Designing a minibinder against ribosomal protein uS5

The target was small ribosomal subunit protein uS5 from Chlamydia muridarum.

Target sequence: MTLSRNSHKEDQLEEKVLVVNRCCKVVKGGRKFSFSALILVGDRKGRLGFGFAKANELTDAIRKGGDAARKNLVSINSLEGGSIPHEVLVNHDGAELLLKPAKPGTGIVAGSRIRLILEMAGVKDIVAKSLGSNNPMNQVKAAFKALLTLSCKDDIMKRRAVIND

Starting binder sequence: DEYTFDESREKAKELLKKIRKKKNKGEYIKEFEKIMRELEKQGNEDLAYVLFQMFLTFFLQNQ

A model of the two together, with the target as the first chain:
Amino acid sequence: MTLSRNSHKEDQLEEKVLVVNRCCKVVKGGRKFSFSALILVGDRKGRLGFGFAKANELTDAIRKGGDAARKNLVSINSLEGGSIPHEVLVNHDGAELLLKPAKPGTGIVAGSRIRLILEMAGVKDIVAKSLGSNNPMNQVKAAFKALLTLSCKDDIMKRRAVIND
Amino acid sequence: DEYTFDESREKAKELLKKIRKKKNKGEYIKEFEKIMRELEKQGNEDLAYVLFQMFLTFFLQNQ
Repeated sequence: MTLSRNSHKEDQLEEKVLVVNRCCKVVKGGRKFSFSALILVGDRKGRLGFGFAKANELTDAIRKGGDAARKNLVSINSLEGGSIPHEVLVNHDGAELLLKPAKPGTGIVAGSRIRLILEMAGVKDIVAKSLGSNNPMNQVKAAFKALLTLSCKDDIMKRRAVIND
Repeated sequence: DEYTFDESREKAKELLKKIRKKKNKGEYIKEFEKIMRELEKQGNEDLAYVLFQMFLTFFLQNQ
């Protein structure tokens, strides 16, 4: 039991589809459609994961993507107070994402895909701007990078405070 | 060419109505896949493309 919890809805993870694509593959006797799915999971409490899968049936692609997402959960531990501690700008393969802290009551100001990611992470008040590629996979990776970078910068700032003593 | 793009859009709207009459998410997906397999057998790529785009919009908005 990696990240599953103890109830029948056990891990309290919500699952959302971020994007589905249709693919053609060559098989004996011609072409067949297959599907890919990019799946997001999160508990709205700082646990977040994503997974990508392909399958001949859409139902299977979604299930496999969700399984992959659950195996790759990360914890975003810099989200105290419902927002982020400082602004961050990241780039991943052309997808640029700027996250800014916001006051309580602001809500999530973001495009729909980024909004869903932030909601599933448990962010309540934030401003996000997508400043580049709209490629779904790269946007998801940029969002995860941004959220994880916030934890890393906090560690660096604590280390710098010690050094300055 | 069995359809123009405008004819494909109108047919896709009809097919999406059929999908939307289903009771839940699992049933939407099953009906969508059934229709896509029929279009695959027909080789009707234009209709398959348009229906896929319309279904995806509907599905993502209603999950």

None of these binders was made or tested, and all structures and binding effects are predictions.

The first candidate carried Tyr49Glu, a swap that was expected to help. On the binder's third helix, tyrosine had only grazed the target's Arg22, whereas glutamate formed a salt bridge with it. Pairing opposite charges probably accounted for the gain. This design became the parent, the best so far and the basis for further swaps.

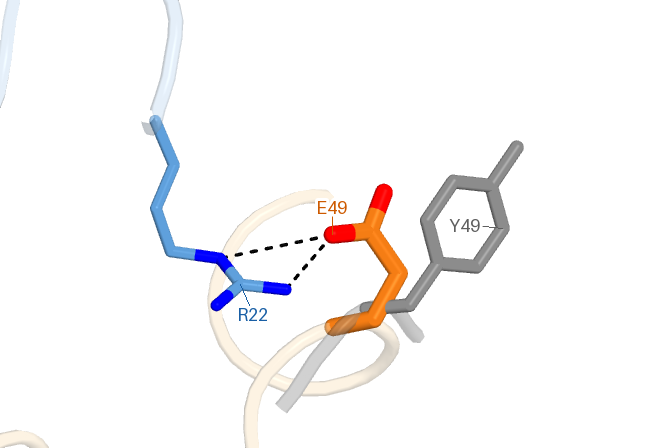
Tyr49Glu beside the target's Arg22, with the old side chain in gray, the new one in orange and the target residue in blue. These views use one predicted model apiece and draw its polar contacts as dashes; the text follows the consensus of the predictions, so the two can differ.

Phe55Val, on the same helix, was expected to hurt badly. Phenylalanine had lightly brushed the target's Leu58, while valine made no lasting contact. The binder's second helix also lost contacts with the target's Phe33 and Phe35, though others formed. The large ring may therefore have been supporting the surrounding interface.

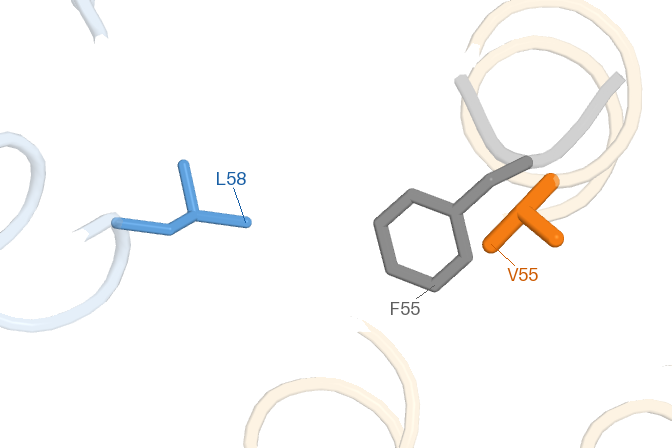
Phe55Val near the target's Leu58.

Together, Glu33Asp and Glu40Thr on the second helix were expected to help. Aspartate kept the hydrogen bonds to the backbone of the target's Leu58 and Thr59 and added another to Thr59, despite the like charge of the target's Glu57 nearby. Threonine still lay against the target's Phe33, but gave up a hydrogen bond to its backbone and contact with neighboring Lys32. The shorter acid may have fitted better, although neither swap was tried alone. Both were carried forward.

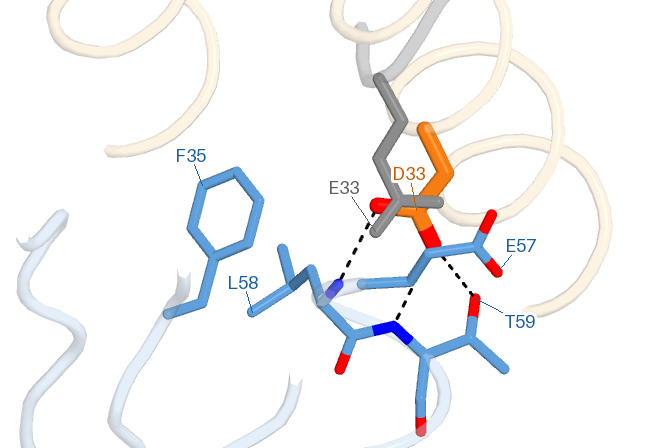
Glu33Asp with the target's Phe35, Glu57, Leu58 and Thr59.

The next candidate combined Lys25Met with Leu56Val and was expected to help slightly. Binder position 25, on the second helix, had no stable target contact before or after. On the third helix, valine met the target's Val20 as leucine had. The contacts did not explain the small gain, but this became the parent.

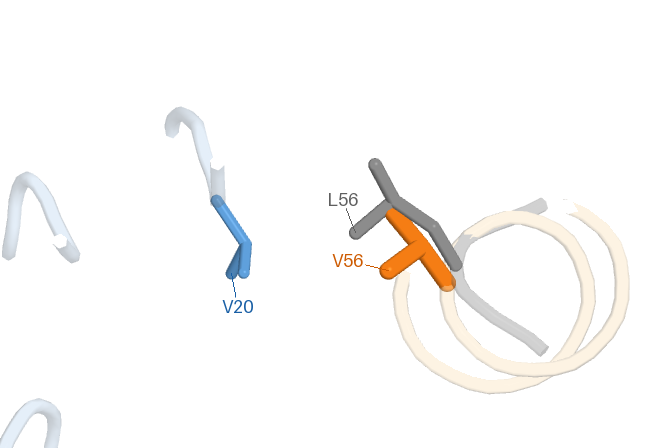
Leu56Val beside the target's Val20.

Pairing Glu49Val with Phe55Tyr was expected to hurt severely. Valine could not keep the salt bridge to the target's Arg22, while tyrosine still rested against the target's Leu58. The lost charge pair, a polar hydroxyl in an oily spot, or both could have been responsible.

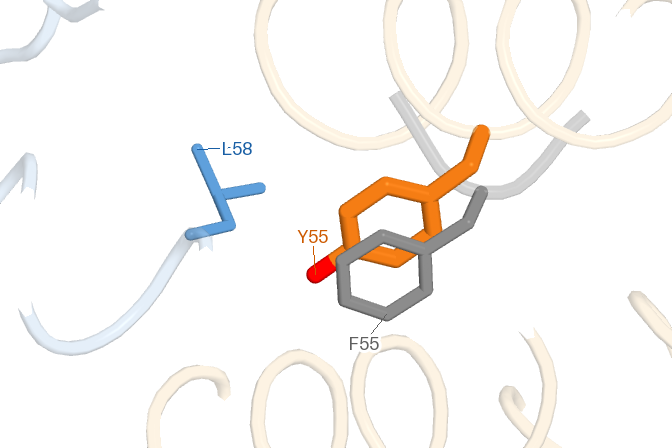
Phe55Tyr beside the target's Leu58.

With Gly26Leu and Thr57Ala, little change was expected. Leucine on the second helix just reached the target's Thr59, where glycine had made no lasting contact. Binder position 57, on the third helix, engaged the target with neither side chain. The parent stayed.

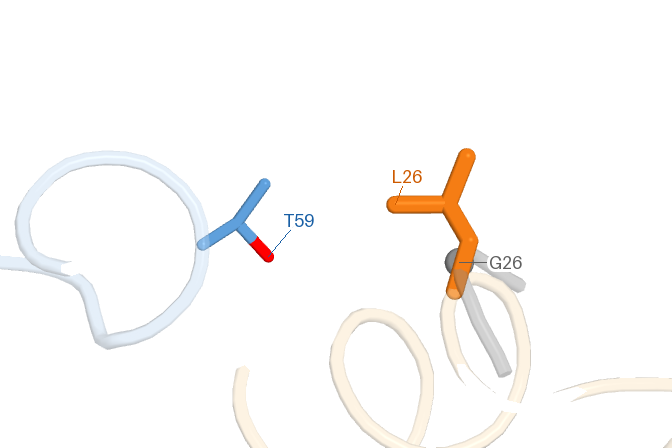
Gly26Leu near the target's Thr59.

Gly26Leu alone was likewise expected to make no real difference. Leucine again skimmed the target's Thr59, and the binder's Ile29 picked up the target's Ile62. Such additions apparently offered little, and the swap was dropped.

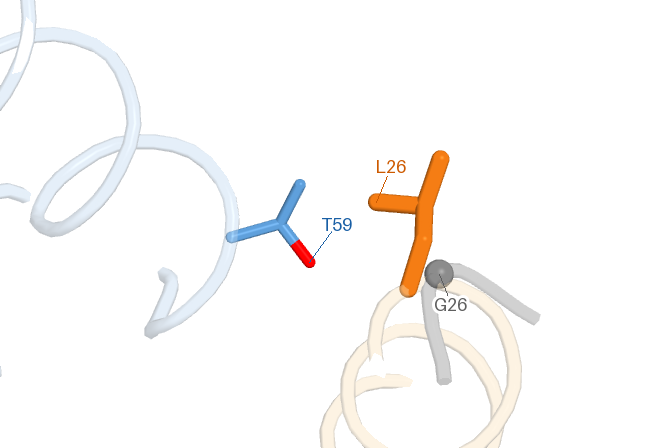
Gly26Leu, shown with the target's Thr59.

Val56Tyr came with Gln63Phe at the binder's tip, and the pair was expected to hurt greatly. Tyrosine added contact with the target's Val19 and a hydrogen bond to the backbone of its Val20. Phenylalanine, however, lost glutamine's hydrogen bond to the backbone of the target's Val17 and only brushed adjacent Lys16. The binder's Phe55, Phe59 and Leu60 lost hydrophobic contacts too, suggesting that one or both swaps had unseated the end of the third helix.

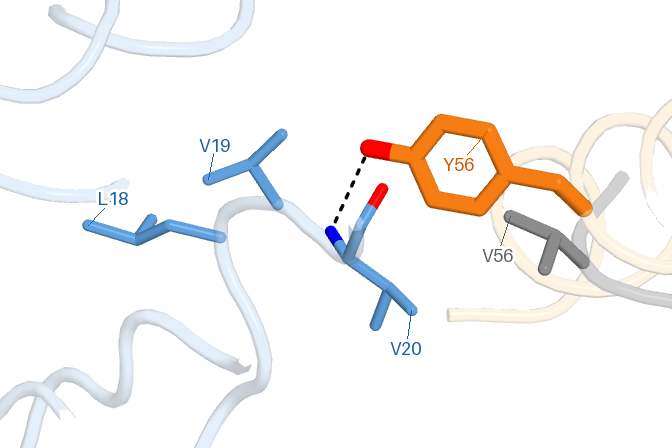
Val56Tyr with the target's Leu18, Val19 and Val20.

Near the end of that helix, Phe59Leu was expected to help. Phenylalanine had touched the target's Val17 and Ile62, and leucine kept only Val17. The contacts alone did not explain the gain, though a smaller hydrophobic side chain may have settled more easily there. This candidate became the parent.

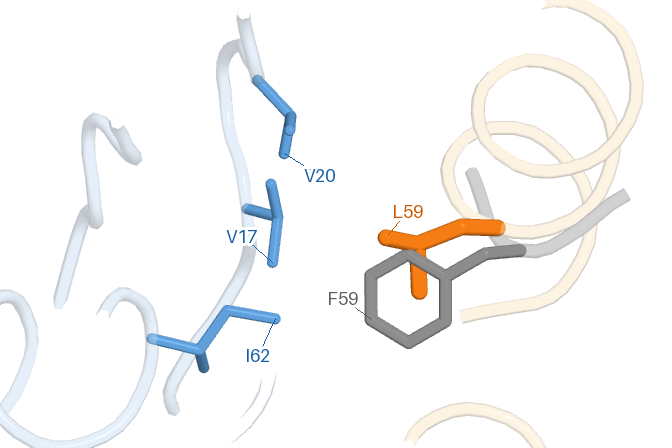
Phe59Leu among the target's Val17, Val20 and Ile62.

A candidate with Gly26Leu and Glu45Tyr was expected neither to help nor to hurt. Leucine again grazed the target's Thr59. Early in the third helix, Glu45 had made a salt bridge with the target's Arg22 and touched its Phe33. Tyrosine instead lay against the target's Gly30 and Arg31, hydrogen bonding to the latter's backbone. Neither swap was kept.

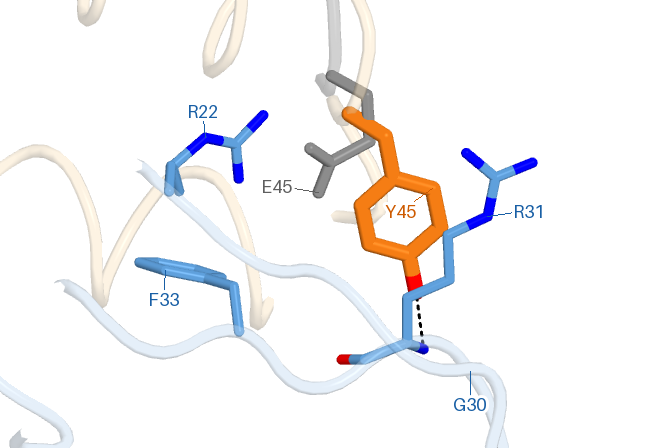
Glu45Tyr with the target's Arg22, Gly30, Arg31 and Phe33.

On its own, Glu45Tyr also left predicted binding about level. The ring touched the target's Arg31 and Phe33, perhaps making up for the lost salt bridge, especially as the binder's Glu49 still paired with the target's Arg22. The parent was retained.

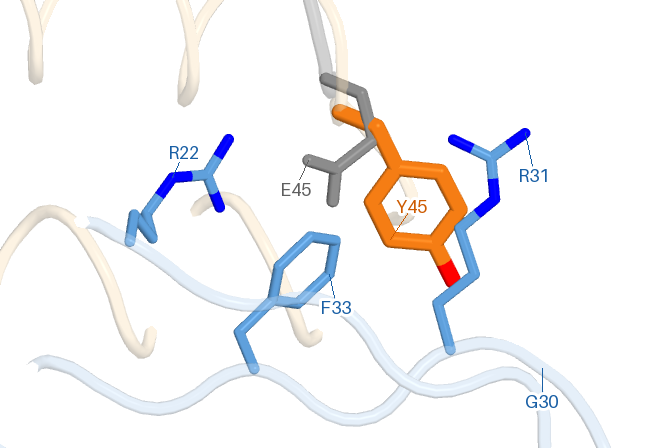
Glu45Tyr near the target's Arg22, Gly30, Arg31 and Phe33.

No appreciable effect was expected from Asn44Leu, in the loop between the second and third helices. Neither side chain held on to the target, and the contacts that shifted elsewhere brought no evident benefit, so asparagine stayed.

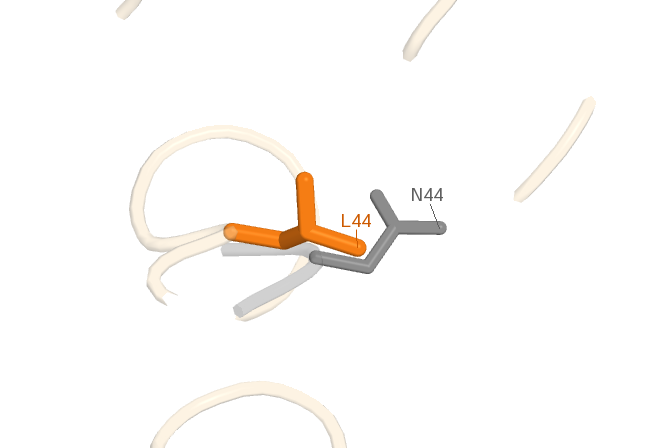
Asn44Leu, with no target residue close enough to be drawn.

Ala48Gln, on the third helix, was expected to be roughly neutral. Alanine had scarcely reached the target's Arg22, whereas glutamine leaned on it and made a hydrogen bond. Meanwhile the binder's Glu45 moved its salt bridge from that arginine to the target's Arg31. This looked like an even trade, and it was not adopted.

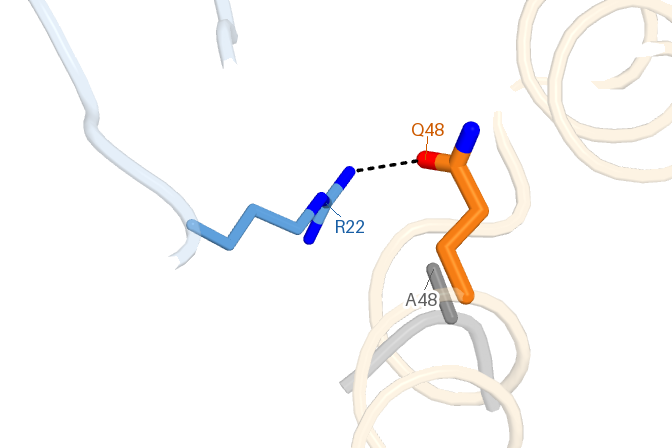
Ala48Gln beside the target's Arg22.

Arg37Tyr and Gln63Trp together were expected to hurt. On the second helix, arginine had formed a salt bridge with the target's Glu57, and tyrosine found no steady partner. Tryptophan spread over the target's Glu15, Lys16, Val17 and Ile62, but exchanged the hydrogen bonds with Lys16 and Val17 for one to the Glu15 backbone. Either swap could have cost more than the broader contact returned.

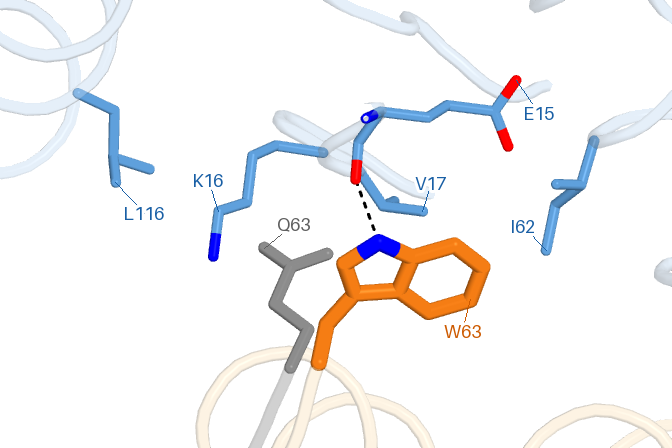
Gln63Trp with the target's Glu15, Lys16, Val17, Ile62 and Leu116.

The single swap Asp33Phe was expected to hurt a great deal. The ring still touched the target's Leu58, but aspartate's hydrogen bonds to that residue and to Thr59 were gone. The binder's Ile29 and Phe32 lost contacts as well. Those hydrogen bonds probably anchored the second helix, outweighing any repulsion from the target's Glu57.

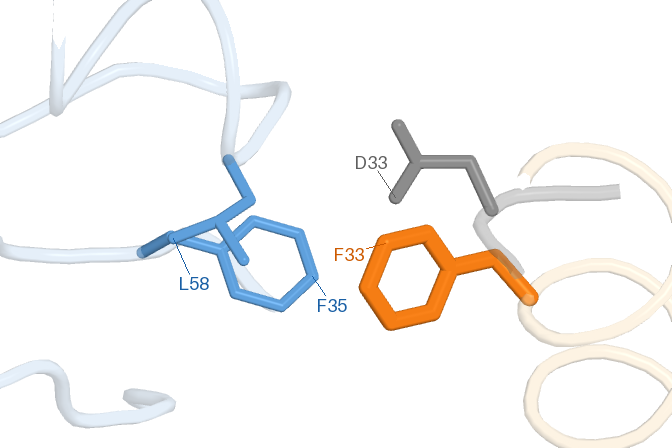
Asp33Phe near the target's Phe35 and Leu58, with the old binder laid onto the new pose.

One helical turn away, Ile29Glu was expected to hurt. Isoleucine had nestled against the target's Leu58 and Thr59, while glutamate made only glancing contact with its Thr59 and Ile62. A charge seemed poorly suited to this largely hydrophobic patch.

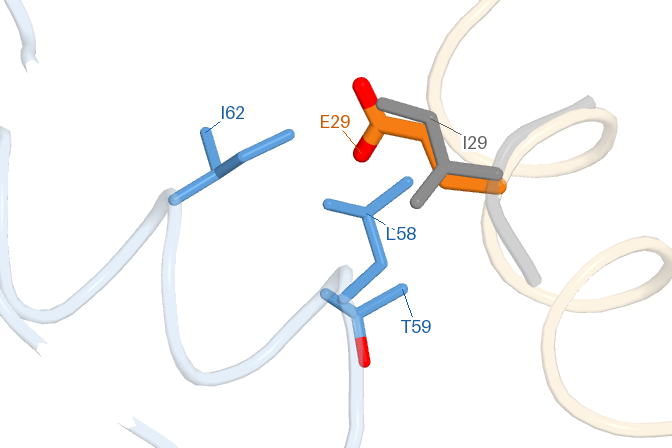
Ile29Glu with the target's Leu58, Thr59 and Ile62.

For Ile29Leu combined with Glu45Tyr, the expectation was essentially no change. Leucine kept contact with the target's Leu58 and traded its Thr59 for Ile62, consistent with a patch that accepted either hydrophobic side chain. Tyrosine again gave up the salt bridge to the target's Arg22 and engaged its Arg31. The parent stood.

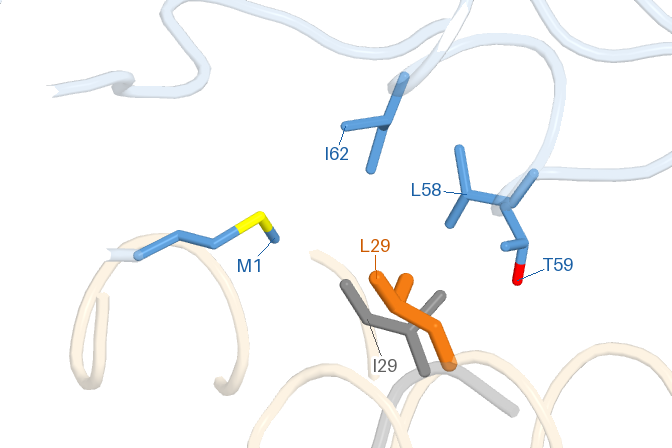
Ile29Leu with the target's Met1, Leu58, Thr59 and Ile62.

The best design overall was thus the candidate that introduced Phe59Leu, which also carried Tyr49Glu, Glu33Asp, Glu40Thr, Lys25Met and Leu56Val. Relative to the start, these swaps together were expected to help greatly, and the interface was modelled with confidence.

Final binder sequence: DEYTFDESREKAKELLKKIRKKKNMGEYIKEFDKIMRELTKQGNEDLAEVLFQMFVTFLLQNQ

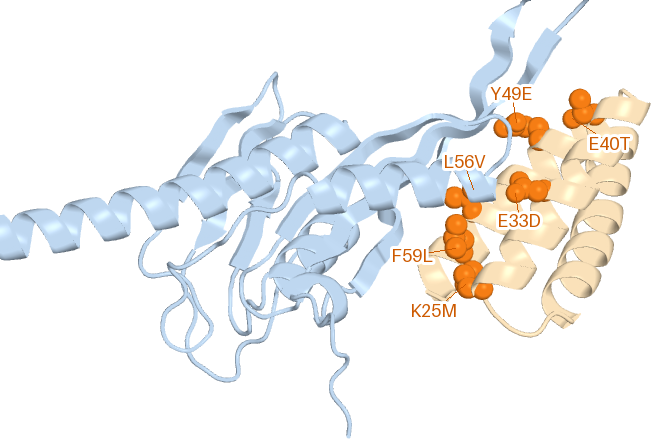
The final complex, with the target in pale blue, the binder in pale orange and the side chains that differ from the start as orange spheres.

Against this target, the predictions favored hydrophobic contact along two binder helices, secured by polar anchors. On the second helix, that meant isoleucine or leucine at 29 and phenylalanine at 32 around the target's Leu58, with aspartate at 33 hydrogen bonding to the target's Leu58 and Thr59. On the third, it meant glutamate at 49 facing the target's Arg22, phenylalanines at 52 and 55, and modest aliphatic side chains at 56, 59 and 60 against the target's Val20 and Val17. At the tip, glutamine at 63 held the backbone of the target's strand.

The swaps tried at binder positions 26, 44, 45, 48 and 57 made little difference. The predictions argued against a charge at 29, a nonpolar ring at 33 and a small side chain at 55. Less certainly, because these swaps came in pairs, they also disfavored removing the charges at 37 and 49, adding a hydroxyl at 55, and placing bulky aromatics at 56 and 63.